Designing a minibinder against a Bacillota M15A peptidase domain protein

The surface this binder covers is a patchwork of strands, loops and helix edges, with prolines and tyrosines set among charged side chains. It belongs to a Peptidase M15A C-terminal domain-containing protein from Bacillota, and the sequence shown may be just one domain of it.

Target: MALKNFTPDEFKCYCGCGLDVCEKLKGFAQNLRDYFGWPLVISSGARCPPVNRAEGGVPDSCHLTGEAFDGYFPGHMNEAVMQHMADFAVGQGIGVIRYPNQLFCHFQVYPRNSITY

Starting binder, 93 residues: GIEVEYLARDASGRYSRFRFRFPISLEELVEIMREAGFSEDAIEVVRSSLPSPEGARVLAHVFRRLRYSAVAREYFSPEELEEMRRFVDNVLR

In silico complex, binder last:
């Protein structure tokens, strides 16, 4: 599926195995990009088990099933922007975890408590 | 070549300022990114961010993806790929 501001490869596992992020999250990523108006970096998409281990992911990560991606807006991130990104995700039924020390958000298919790490 | 500065933990565990230099030009990096499947948004971010403190983080995310790419293996030596790996680990850990 072609998105306006992303290539298909940007959400796939880095290793080339073909593991991909689900359509719901790709649509959300485009909605987030459209709403904020800034380039969104997908810093992590789907991660197969070897890549997940190599990248330090937890064993039950939603990235393993393509049900999560991590993203941020280079040059724009601060506490207020992260909160706004989280509010936007919640409003669309997307689970979100904010990482204020690393200045990114994790987005996932299944709502969990909107928590800050 | 391209050059970025970044803060990372040194061997003692304290934050220090580091400089990373890589022997390709920005335009060479951009063409490699296109070949590897990066979006035009990602390329715009690289162009606008490299001269700023954000540049190291942006470059690290690019290299994290590139080091797994078949395109990168055609462009970079094993030694250069290992430099990318160390840089990514220092910036993003």
């Amino acid at each position: 599926m072609a998105l306006k501001n992303f290539t298909p490869d940007e959400f796939k596992c880095y290793c080339g195995c073909g593991l991909d992020v689900c359509e719901k999250l790709k649509g959300f990523a485009q909605n987030l990009r459209d709403y904020f108006g800034w380039p969104l970096v997908i810093s992590s998409g789907a991660r197969c088990p070897p890549v997940n281990r190599a990248e330090g992911g937890v064993p039950d990560s939603c990235h393993l099933t393509g049900e999560a991606f991590d993203g941020y807006f280079p040059g724009h991130m601060n506490e207020a922007v992260m909160q706004h990104m989280a509010d936007f995700a919640v409003g669309q039924g997307i689970g979100v975890i904010r990482y204020p020390n690393q200045l990114f958000c994790h987005f996932q298919v299944y709502p969990r408590n909107s928590i800050t790490y | 070549g391209i050059e970025v500065e970044y803060l990372a933990r040194d061997a003692s565990g304290r934050y220090s300022r580091f400089r990373f230099r890589f022997p390709i030009s920005l335009e060479e990096l951009v063409e490699i990114m296109r070949e590897a499947g990066f979006s035009e948004d990602a390329i715009e971010v690289v162009r606008s961010s490299l001269p700023s403190p954000e540049g190291a983080r942006v470059l690290a995310h690019v290299f994290r993806r590139l080091r797994y790419s078949a395109v990168a293996r055609e462009y970079f030596s094993p030694e250069e790929l290992e430099e990318m790996r160390r840089f990514v680990d220092n910036v993003l850990r």

All structures and binding effects here are computed predictions, not measurements. At each step, a script makes one or more swaps in the best binder so far, called the incumbent, and the result is compared with it.

Q: Does E54L help or hurt?

A: It hurts badly, by prediction. The binder's E54, in helix 3, rests against the target's loop residue G75. Leucine removes its charge and its capacity for side-chain hydrogen bonds. The variant has no reliable modelled placement, so the cause stays uncertain.

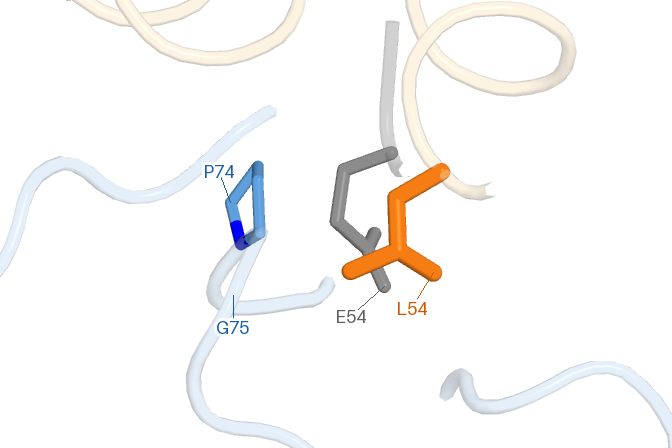
E54L near target P74 and G75, with the old side chain gray, the new one orange and target residues blue. Dashes in these pictures mark polar contacts in a single prediction; the discussion ignores those that don't recur across predictions.

Q: Can you tell me whether D41E with R64V improves or worsens binding?

A: The pair greatly worsens predicted binding. The binder's D41, in helix 2, forms a salt bridge with target R33 and lies against N5 and P39. Its R64, in helix 3, touches target Y14, hydrogen-bonds to the S43 backbone and pairs with E55. No dependable complex emerges, and this step cannot divide the blame.

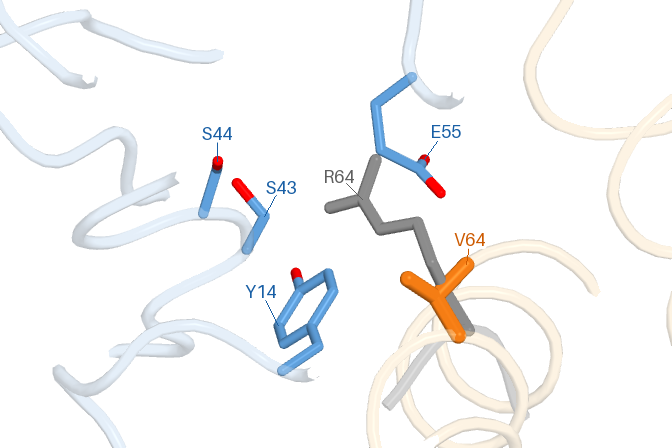
R64V laid onto the incumbent's pose, with target Y14, S43, S44 and E55.

Q: Is D41E alone a good idea or a bad one?

A: A bad idea; predicted binding drops sharply, again without a trustworthy pose. Glutamate keeps the charge but adds a carbon, which may leave the carboxylate poorly placed for target R33. This swap is enough for a large loss without R64V.

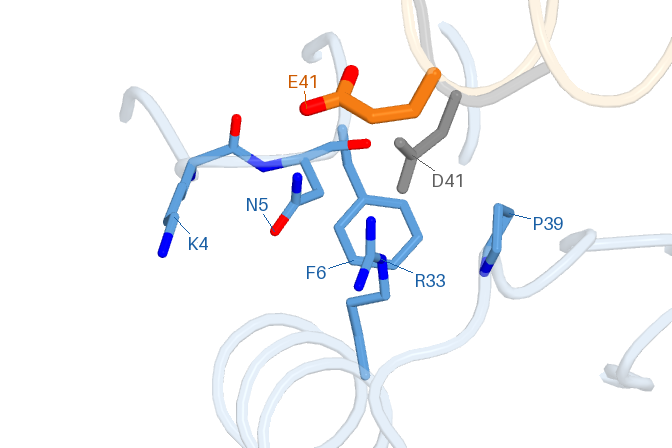
D41E laid onto the incumbent's pose, with target K4, N5, F6, R33 and P39.

Q: Is D41W an upgrade over the incumbent?

A: No, it is a large predicted downgrade, with no convincing placement on the target. Tryptophan cannot form the salt bridge to target R33, and its bulk may not suit the spot beside N5 and P39.

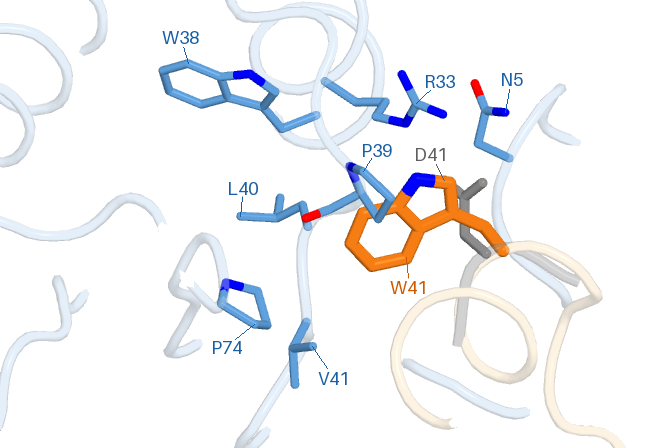
D41W laid onto the incumbent's pose, with target N5, R33, W38, P39, L40, V41 and P74.

Q: Does A42R sacrifice binding strength?

A: No, predicted strength improves greatly. The binder's A42, in helix 2, only grazes target E10. Arginine forms a salt bridge with that glutamate and lies against target V41. Its length and positive tip probably exploit a patch that alanine can hardly reach. A42R is carried forward in the new incumbent.

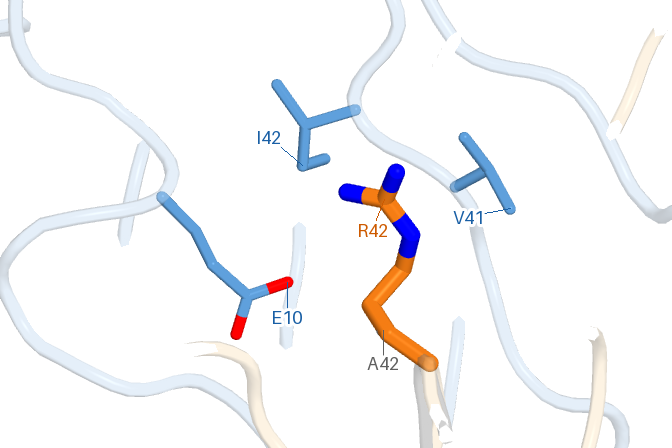
A42R with target E10, V41 and I42.

Q: True or false: A36Y with S39N would cost the binder some binding.

A: True, much of the predicted binding is lost. Y36, in binder helix 1, hydrogen-bonds to target D9, where alanine had no lasting contact. In the binder's nearby loop, N39 gives up serine's hydrogen bond to target E10, instead bonding to the K4 backbone and T7 and touching N5 and F6.

Elsewhere, binder R42 gains a bond to the target's L40 backbone and binder H61 meets target V41, while binder V45 and Y68 lose target V41 and C15, respectively. The new contacts apparently do not repay this rearrangement, though neither swap is tested alone.

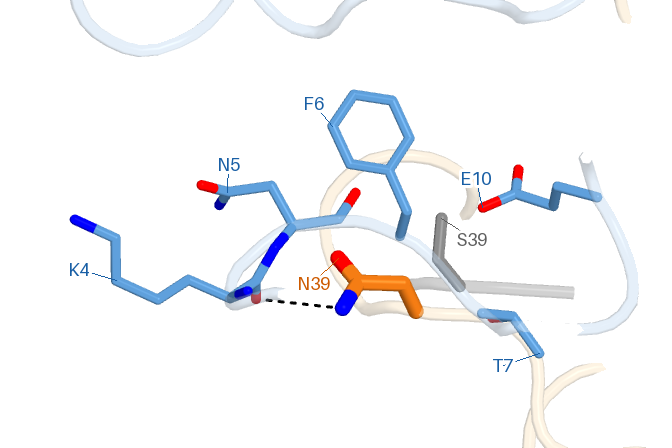
S39N with target K4, N5, F6, T7 and E10.

Q: Do S49M and Y68F together help or hurt?

A: They help, in the prediction. The binder's S49, in helix 2, hardly reaches target P74, whereas methionine settles against P74 and G75. In helix 3, F68 keeps the tyrosine's contacts with target Y14 and C15 without the hydroxyl. Better nonpolar packing is a plausible reason, but the credit belongs to the pair. Both swaps join A42R in the incumbent.

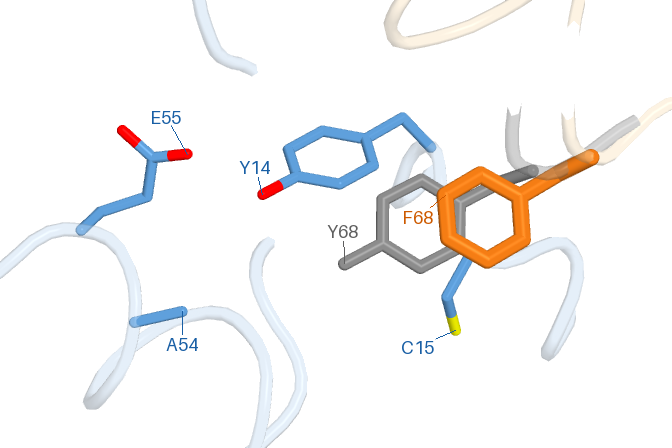
Y68F with target Y14, C15, A54 and E55.

Q: Can you tell me whether E54D improves or worsens binding?

A: It worsens computed binding. In this incumbent, the binder's E54 hydrogen-bonds to the backbone of target G75, which the shorter aspartate only brushes. Together with the leucine result, this suggests that the position needs both reach and a polar tip.

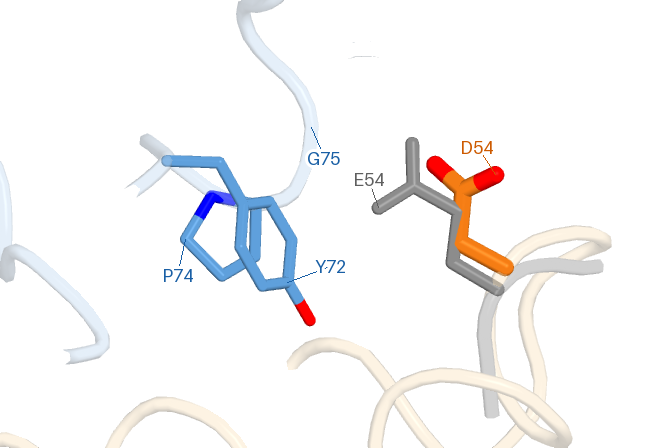
E54D with target Y72, P74 and G75.

Q: How about V45L with E80M: good idea or bad?

A: Bad idea; expected binding drops. L45, in binder helix 2, touches target P39 and P74 just as valine does. Position 80, in helix 5, stays clear of the target with either residue. Binder V58 and H61 gain contact with target P74 and V41, respectively, but binder M49 loses target G75 and binder R57 loses its bond to the L103 backbone. Leucine may nudge the interface out of register, though E80M could also contribute.

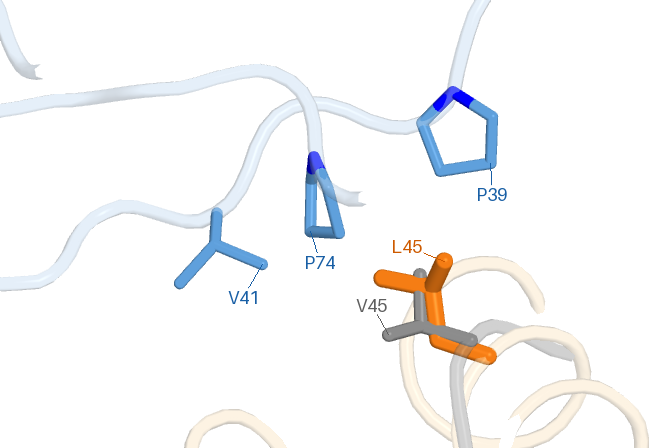
V45L with target P39, V41 and P74.

Q: Is D41G an upgrade?

A: No, it is a steep predicted downgrade, and the binder finds no credible pose. Glycine removes the side chain that meets target R33, N5 and P39, and it tends to loosen helices. With longer, bulkier and smaller replacements all faring poorly, aspartate seems to supply a particular combination of charge and length.

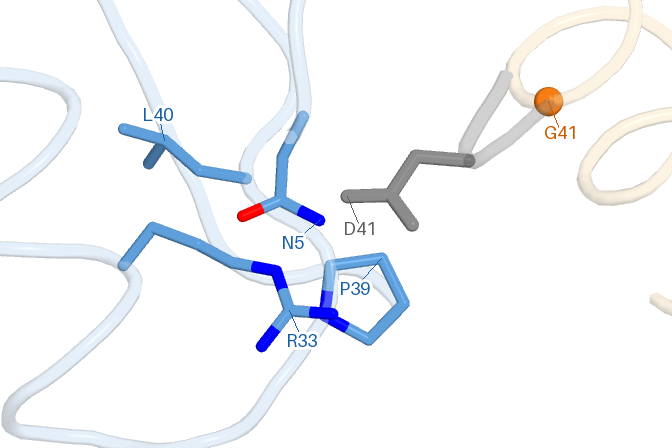
D41G with target N5, R33, P39 and L40.

Q: Does M33L with F68Y sacrifice binding strength?

A: Yes, predicted strength falls. Binder position 33, in helix 1, has no stable target contact before or after, and either ring at 68 sits against target Y14 and C15. The contacts do not explain the loss. It fits a preference for phenylalanine, but M33L could be acting through the binder's fold.

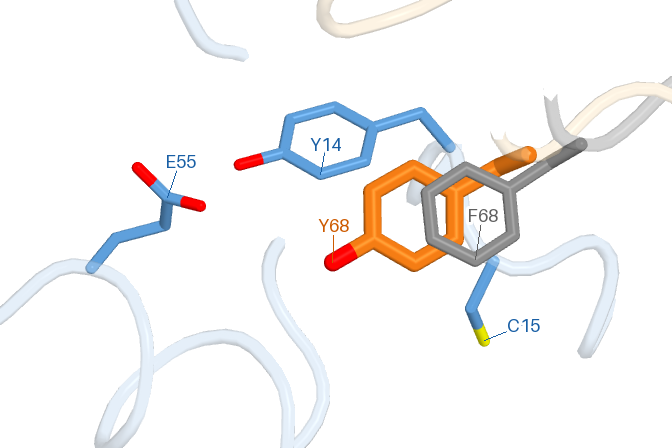
F68Y with target Y14, C15 and E55.

Q: True or false: R64D would cost the binder some binding.

A: True, and the predicted loss is large. Aspartate still touches target Y14 but lacks arginine's hydrogen bond to the S43 backbone and its salt bridge with E55. A negative charge near that glutamate probably adds repulsion.

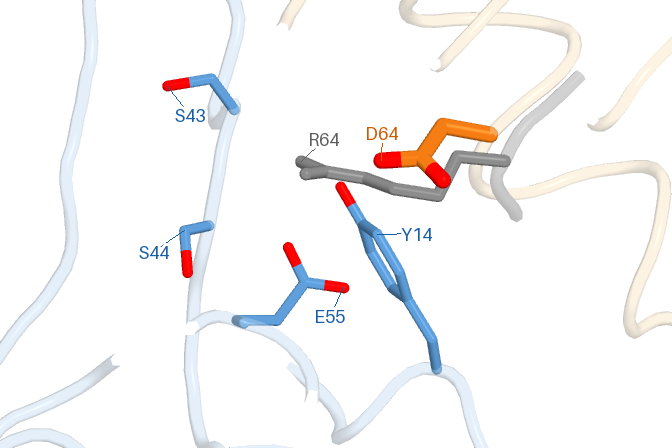
R64D with target Y14, S43, S44 and E55.

Q: Does R57F help or hurt?

A: It hurts modelled binding severely. The binder's R57, in helix 3, lies against target Y72 and hydrogen-bonds to the backbone of Q102 and L103. Phenylalanine keeps the Y72 contact but has no donor for those bonds, which suggests that packing alone is not enough here.

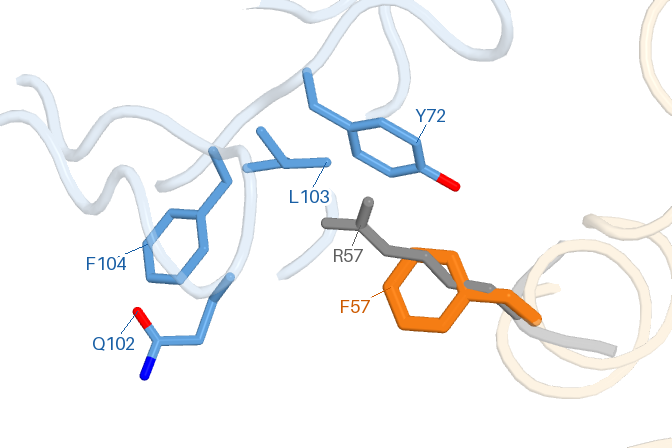
R57F with target Y72, Q102, L103 and F104.

Q: Can you tell me whether R64S improves or worsens binding?

A: It worsens predicted binding a great deal. Serine loses the links to target S43 and E55 and scarcely reaches Y14. Since it is neutral, repulsion is evidently not needed for a large loss at this position.

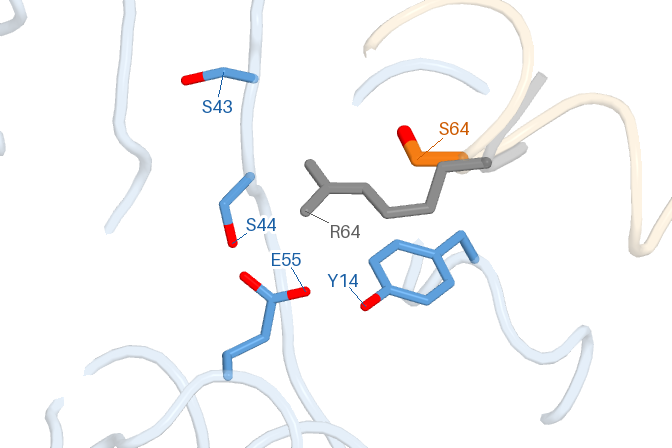
R64S with target Y14, S43, S44 and E55.

Q: And R64V on its own, good idea or bad?

A: Bad idea; predicted binding drops, though less than with aspartate or serine. Valine loses the bonds to target S43 and E55, and binder R42 also loses its salt bridge with target E10. Keeping contact with target Y14 without adding a negative charge may soften the loss.

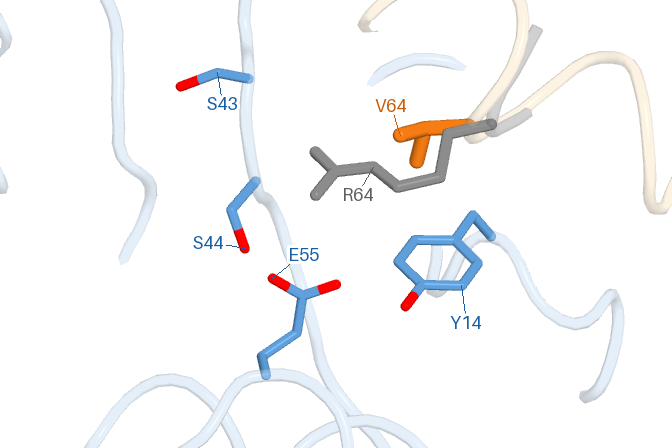
R64V with target Y14, S43, S44 and E55.

Q: Is V58F an upgrade over the incumbent?

A: No, it is a major predicted downgrade. The binder's V58, in helix 3, only skims target Y72 and P74, and phenylalanine does no more than skim V41 and Y72. Neighbouring binder R57 loses its bond to the target's L103 backbone, so the ring may disturb the helix's seating while adding little packing.

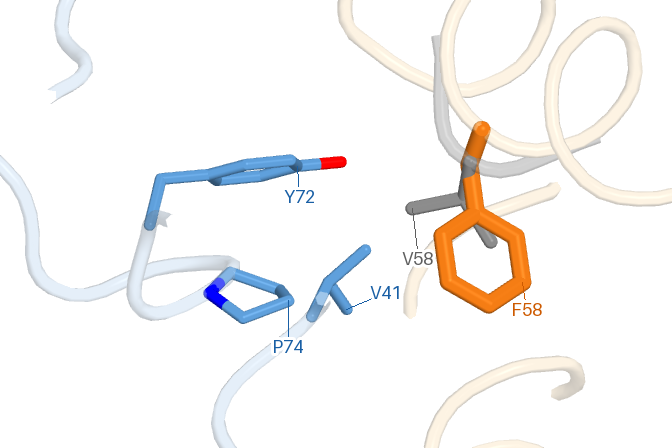
V58F with target V41, Y72 and P74.

The best design overall carries A42R, S49M and Y68F. It is predicted to bind far better than the start, with a confidently modelled interface.

Final binder: GIEVEYLARDASGRYSRFRFRFPISLEELVEIMREAGFSEDRIEVVRSMLPSPEGARVLAHVFRRLRFSAVAREYFSPEELEEMRRFVDNVLR

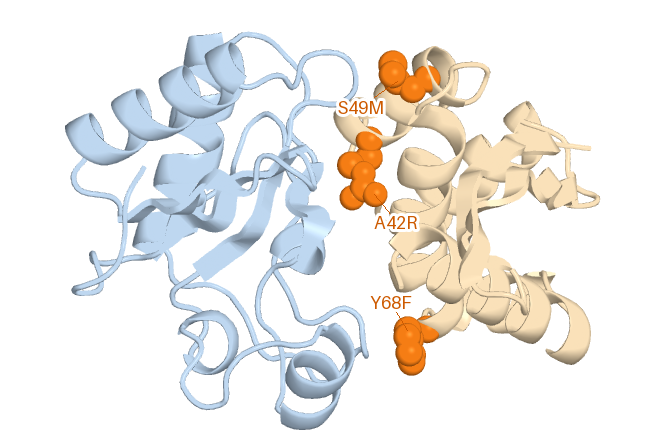
The final complex, with the target pale blue, the binder pale orange and the side chains that differ from the start as orange spheres.

The predictions favor a binder that answers this target's charges precisely: a short acidic D41 for target R33, a long basic R42 for target E10, and R64 for target E55 and the S43 backbone. They also favor long polar side chains that reach the target's backbone, with R57 bonding to Q102 and L103, and E54 to G75.

Between these anchors, the favored packing is nonpolar, with binder V45 on target P39 and P74, M49 on P74 and G75, and F68 on Y14 and C15. Those choices, like keeping S39 for target E10, rest only on paired swaps. Binder G37, H61 and R65 also contact the target, around T7, Y72 and E10 respectively, but are never varied.

The predictions argue against resizing binder D41, shortening E54 or making it nonpolar, replacing R57 or R64 with side chains that cannot make their bonds, and putting a bulky ring at position 58.